Client: My target is large ribosomal subunit protein uL30m from Trebouxiophyceae, possibly just one domain: MSAEPVRKLYITLRRSFAGTRETQRKTLESLGLRYREQTVIQNNDGCTRGAISKVKHLVEVETDQAFAARKAAEAAARAAREPIRVLHPR

The starting nanobody is: QVQLVETGGGLVQPGGSLRLSCTASGFTVRDYNMHWVRQAPGKGLEWLSSISDGDGATSYADSVKGRFTISRDNAKNTLYLQMNSLQPDDTAVYFCARIGPDEYGTARIYWGQGTQVTVSS

Where do they meet?

Consultant: None of these binders has been made or tested; structures and binding effects alike are predictions. Numbering runs sequentially along each chain, without an antibody scheme.

The binder's CDR3 pairs backbones with target strand residue Thr39 and covers Tyr10, Ile41 and Phe67. Its framework leans on a target helix at Gln65 and Ala72, while Asp55 in CDR2 forms a salt bridge with target Arg7.

Client: Binder Asp53 in CDR2 grazes target Lys8, and Pro101 in CDR3 grazes target Ile41. After Asp53Glu/Pro101Ala, does it bind more or less avidly?

Consultant: More avidly, by prediction, making this mutant the incumbent, our best so far. Glu53 forms a salt bridge with Lys8, probably through its longer reach. Ala101 rests against Ile41, which also gains a backbone hydrogen bond with binder Gly105. Neither mutation can be credited alone.

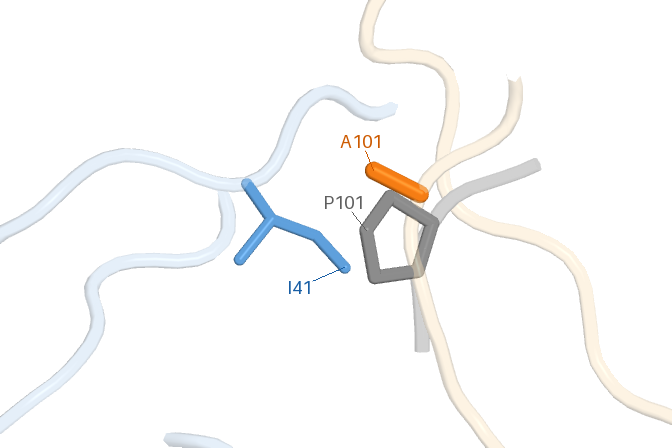
Pro101Ala beside target Ile41, with the old side chain gray, the new one orange and the target's residues blue. Each close-up shows one of several predicted models, with close polar atoms joined by dashes; a bond that most other predictions lack is treated as absent in the text.

Client: Thr106 in CDR3 hydrogen-bonds to target Gln38. True or false: Thr106Ile would cost some binding.

Consultant: True, predicted binding falls. Isoleucine touches Gln38 but lacks the hydroxyl for that bond, a likely cause. Binder Ser59 also loses its hydrogen bond to target Gln65.

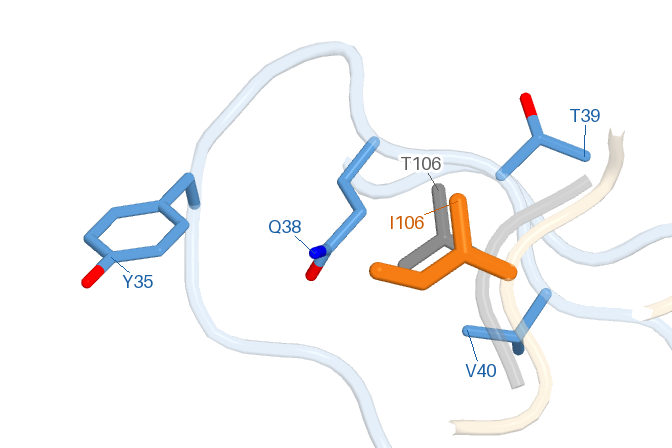
Thr106Ile with target Tyr35, Gln38, Thr39 and Val40.

Client: Asn33 in CDR1 lies against target Asp64 and hydrogen-bonds to it. Does Asn33Glu leave the target bound more firmly?

Consultant: Yes, more firmly in the model, and it becomes the incumbent. Glu33 hydrogen-bonds to target Tyr10. That may outweigh sitting against the like-charged Asp64 and losing the contacts of binder Ala101 and Gly105 with target Ile41.

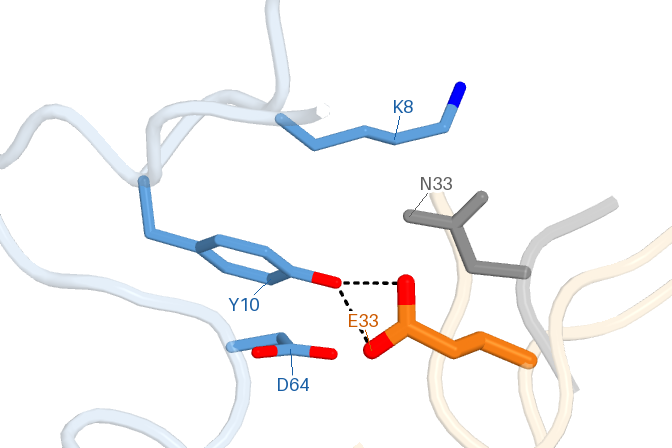
Asn33Glu with target Lys8, Tyr10 and Asp64.

Client: Ala57 in CDR2 brushes target Arg7. Does the Ala57Asp mutant bind less or more avidly than the incumbent?

Consultant: Less avidly, as computed. Asp57 finds no lasting contact, so a nearby opposite charge is apparently not enough.

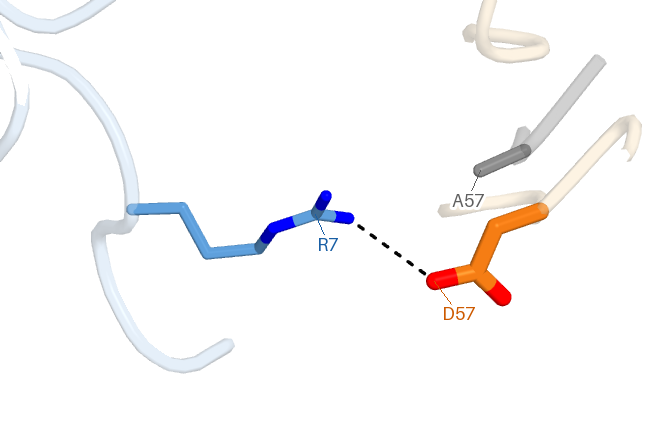
Ala57Asp beside target Arg7.

Client: Ile109 in CDR3 rests on target Ala68 and Lys71. Is Ile109Pro likely to strengthen binding?

Consultant: No, it is predicted to weaken it greatly, and no reliable complex emerges. Proline lacks a backbone NH and restricts the chain, which could distort the loop.

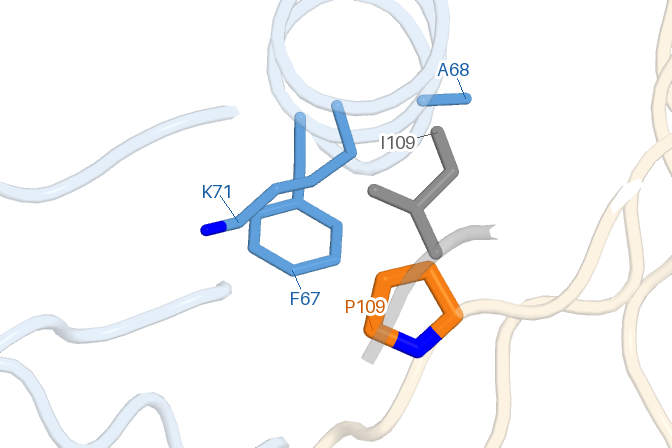
Ile109Pro with target Phe67, Ala68 and Lys71.

Client: Binder Glu53 pairs with target Lys8. After Glu53Lys, is binding more or less avid?

Consultant: Far less, the prediction says, with no dependable placement of the binder. Reversing the charge presumably turns a salt bridge into repulsion.

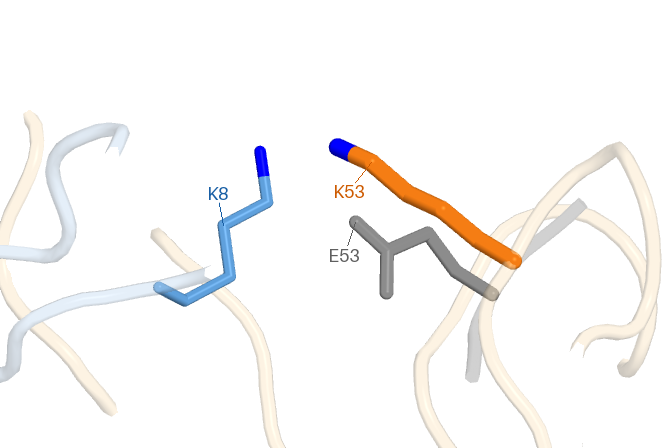
Glu53Lys beside target Lys8.

Client: Binder Ala57 brushes target Arg7, while Gly105 in CDR3 skims target Thr39, Val40 and Ile41. True or false: Ala57Arg/Gly105Asp would cost binding.

Consultant: True, the predicted loss is large, and the binding geometry is uncertain. Arginine might repel Arg7, or aspartate might crowd the strand; their effects cannot be separated.

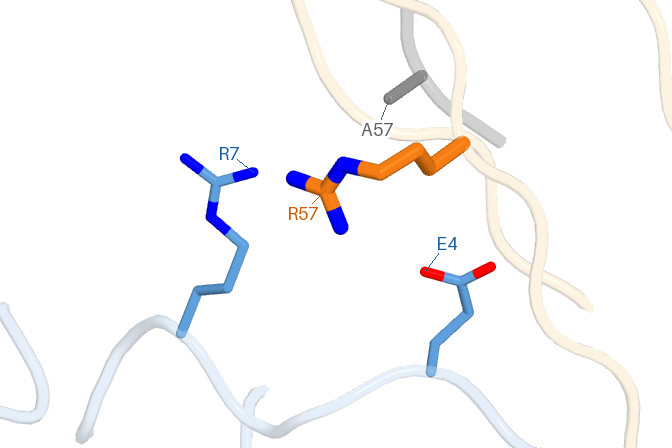
Ala57Arg with target Glu4 and Arg7.

Client: Ala107 in CDR3 nestles among target Tyr10, Thr39, Ile41 and Phe67, with a backbone hydrogen bond to Thr39. Does Ala107Ser hold the target more firmly?

Consultant: No, far less firmly in the model, which finds no convincing arrangement. A hydroxyl is probably costly to bury in this largely hydrophobic spot.

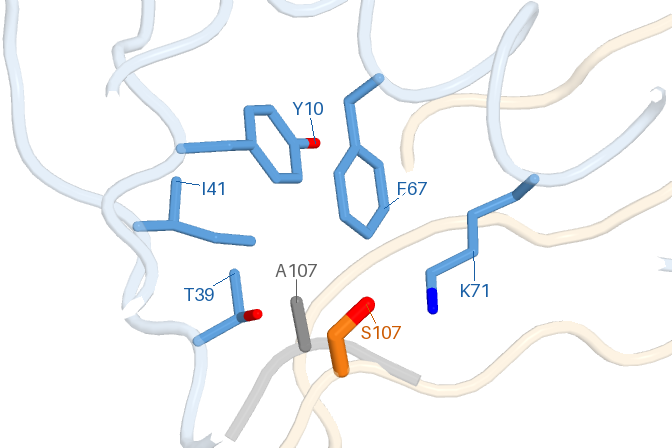
Ala107Ser with target Tyr10, Thr39, Ile41, Phe67 and Lys71.

Client: In that same pocket, does Ala107Val bind less or more avidly than the incumbent?

Consultant: Much less avidly, by prediction, with no trustworthy structure. Valine is nonpolar, so its branched bulk is the likelier problem.

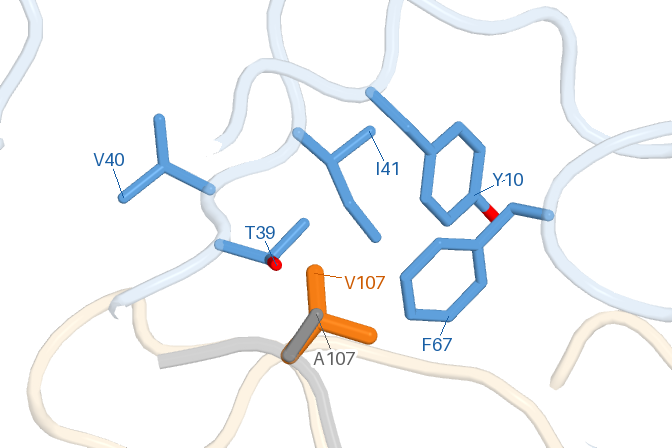
Ala107Val with target Tyr10, Thr39, Val40, Ile41 and Phe67.

Client: Gly100 in CDR3 just reaches target Ile41, and binder Thr106 touches and hydrogen-bonds to target Gln38. Is Gly100Ser/Thr106Ile likely to strengthen binding?

Consultant: No, expect it to be far weaker. Ser100 still hardly meets Ile41, and Ile106 keeps contact without the hydrogen bond, although binder Ala101 and Gly105 regain their hold on Ile41. Thr106Ile hurt alone earlier, so it probably contributes.

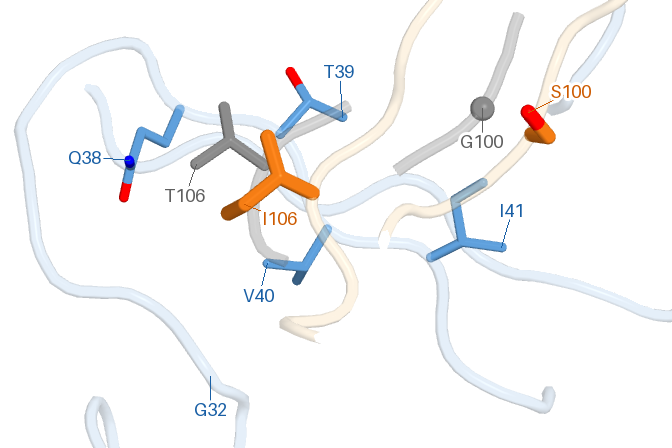
Gly100Ser/Thr106Ile with target Gly32, Gln38, Thr39, Val40 and Ile41.

Client: Binder Thr106 engages target Gln38, and binder Ile109 meets target Ala68 and Lys71. After Thr106Arg/Ile109Val, is binding more or less avid?

Consultant: Far less, as modelled, and the contacts cannot be read reliably. Losing the hydroxyl, adding a long charged chain or trimming the helix contact could each matter.

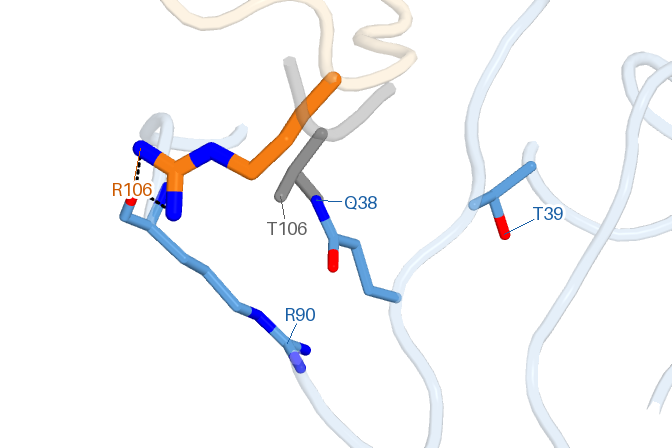
Thr106Arg with target Gln38, Thr39 and Arg90.

Client: Binder Gly100 only skirts target Ile41. True or false: Gly100Leu would cost binding.

Consultant: True, computed binding drops. Leucine adds no real contact, and binder Ile99 comes away from target Ala68. The loop may need glycine's flexibility.

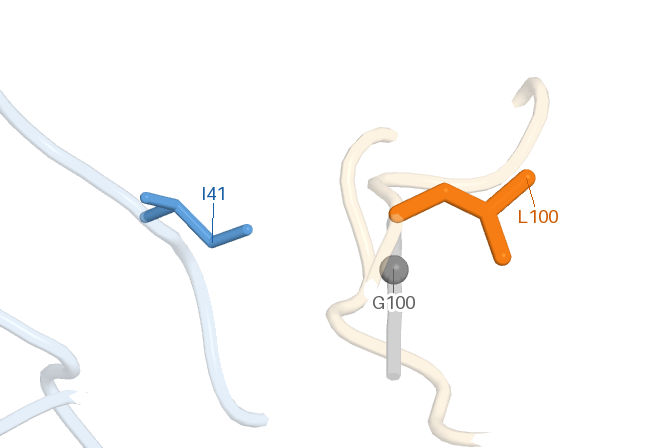
Gly100Leu beside target Ile41.

Client: Binder Glu33 bonds to target Tyr10 beside Asp64, and Tyr104 in CDR3 lightly touches target Arg34 and Gln38. Does Glu33Leu/Tyr104Trp grip more firmly?

Consultant: No, far less firmly by prediction, with no settled orientation. Leucine cannot keep the hydrogen bond and tryptophan may fit poorly, but the blame cannot be divided.

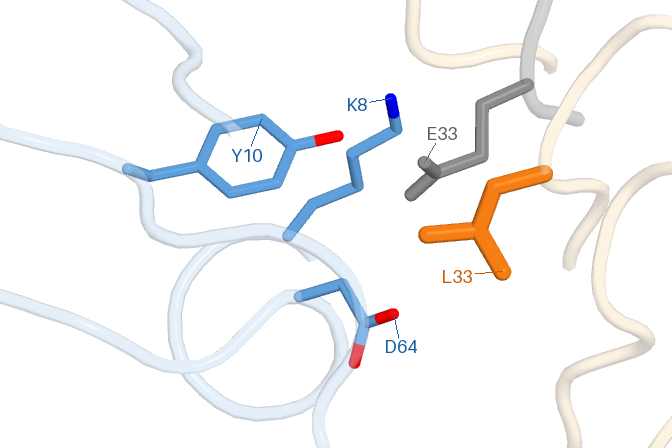
Glu33Leu with target Lys8, Tyr10 and Asp64.

Client: Starting from those same Glu33 contacts, does Glu33Asp bind less or more avidly?

Consultant: About equally in the model, so the incumbent keeps Glu33. Asp33 exchanges them for a salt bridge with target Lys8, while binder Trp111 loses contact with target Lys71. The changes seem to cancel.

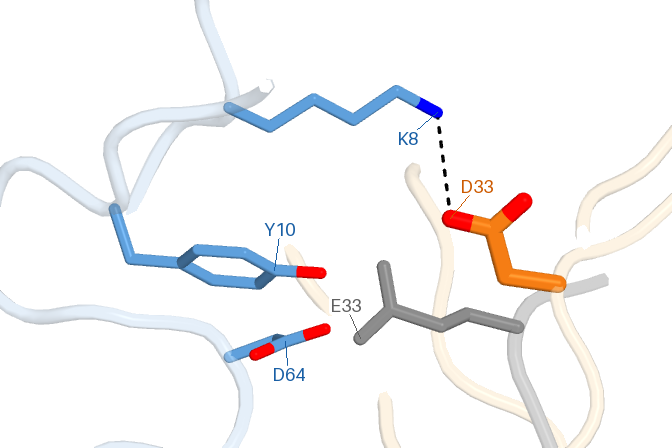
Glu33Asp with target Lys8, Tyr10 and Asp64.

Client: Back to binder Ala107, amid target Tyr10, Thr39, Ile41 and Phe67. Is Ala107Ile likely to strengthen binding?

Consultant: No, predicted binding is much weaker, without a credible docked structure. As with valine, extra bulk seems unwelcome.

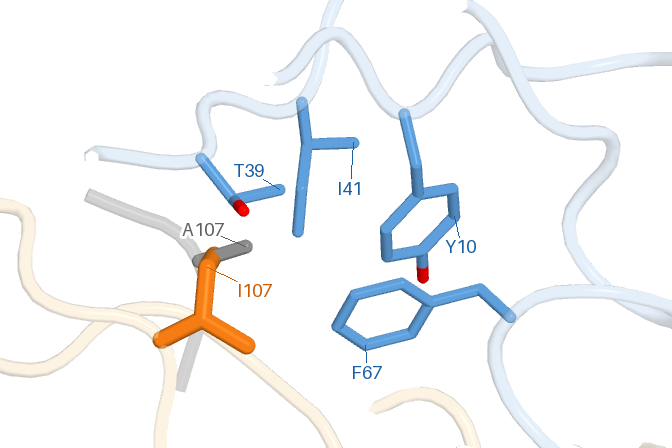
Ala107Ile with target Tyr10, Thr39, Ile41 and Phe67.

Client: Binder Ala57 still only brushes target Arg7. After Ala57Tyr, is binding more or less avid?

Consultant: More avid, as predicted by the model, and this is the new incumbent. Tyr57 lies against target Pro5 and Arg7, and the binder shifts. Target Glu4 gains three binder partners: packing from Ser59, a backbone hydrogen bond from Tyr60 and a salt bridge from Lys65. The broad ring seems to suit this loop, and the gains apparently outweigh binder Ile99 leaving target Ala68 and binder Trp111 leaving target Lys71.

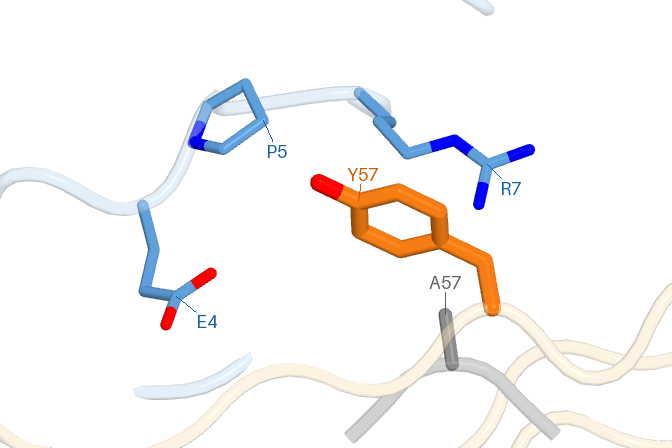
Ala57Tyr with target Glu4, Pro5 and Arg7.

Client: Binder Glu53 pairs with target Lys8, and binder Ala107 occupies the pocket by target Tyr10 and Phe67. True or false: Glu53Tyr/Ala107Glu would cost binding.

Consultant: True, and heavily, by prediction; no clear binding mode remains. Removing a salt bridge and burying a charge are both plausible causes.

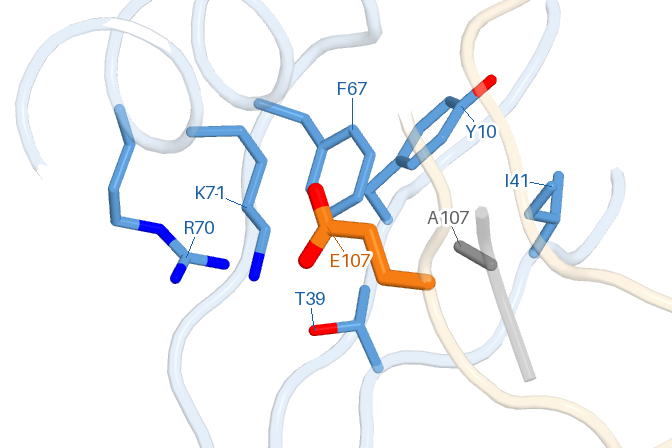
Ala107Glu, overlaid on the earlier design's pose, with target Tyr10, Thr39, Ile41, Phe67, Arg70 and Lys71.

Client: Arg30 in CDR1 has no persistent target contact. Does Arg30Ser leave the target bound more firmly?

Consultant: No, about as firmly in the model, so the incumbent stays. Serine finds no partner either, which probably explains it.

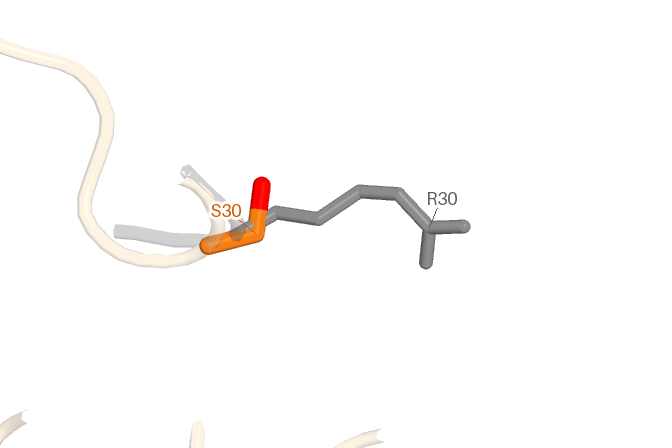
Arg30Ser, with no target residue near enough to draw.

Client: Binder Tyr104 now has a backbone hydrogen bond with target Arg34, and binder Ala107 sits in its pocket, bonded to target Thr39. Does Tyr104Asn/Ala107Val bind less or more avidly?

Consultant: Far less avidly, as computed. Asn104 loses that bond and merely grazes target Gln38. Val107 keeps alanine's contacts and adds target Val40. Elsewhere, binder Trp47 and Ile99 gain helix contacts, while binder Ser59 and Ile109 lose target Glu4 and Ala68, respectively. These contacts hardly explain so large a drop, but valine also hurt alone, so it may fit only with strain.

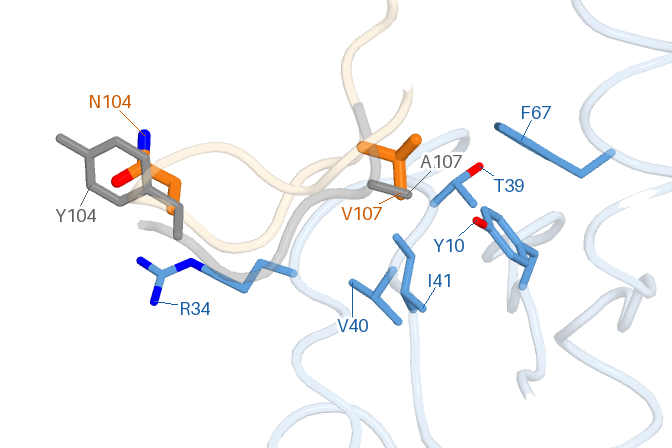
Tyr104Asn/Ala107Val with target Tyr10, Arg34, Thr39, Val40, Ile41 and Phe67.

Client: Which design comes out best?

Consultant: Asn33Glu/Asp53Glu/Ala57Tyr/Pro101Ala, predicted to bind far better than the start, with moderate confidence in its interface: QVQLVETGGGLVQPGGSLRLSCTASGFTVRDYEMHWVRQAPGKGLEWLSSISEGDGYTSYADSVKGRFTISRDNAKNTLYLQMNSLQPDDTAVYFCARIGADEYGTARIYWGQGTQVTVSS

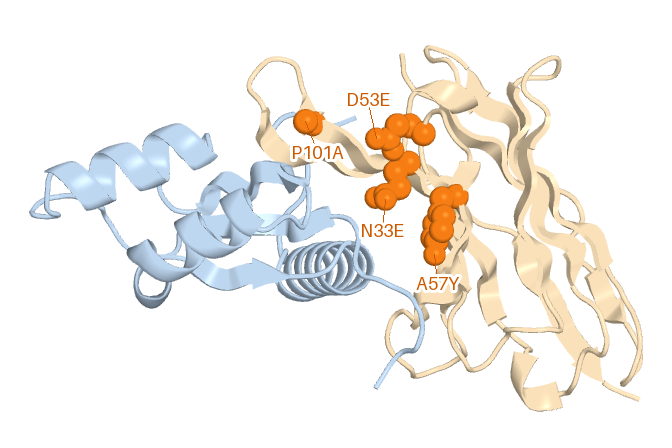
The final complex, with the target pale blue, the binder pale orange and side chains that differ from the start as orange spheres.

Client: So what does this target want from a binder?

Consultant: The predictions favor a closely fitted CDR3: small, nonpolar Ala107 in the pocket, Thr106 offering a hydroxyl to target Gln38, flexible Gly100, and Ile109 against the helix. Binder Ile99, Leu45, Trp47 and Trp111 add hydrophobic packing, though no mutant probes them.

Around that core, they favor acidic Glu53 and Asp55 facing target Lys8 and Arg7, either acid at binder position 33, and aromatic Tyr57 against target Pro5 and Arg7.

They disfavor bulk or polarity at binder position 107, isoleucine at 106, proline at 109, leucine at 100, a positive charge at 53 and aspartate at 57.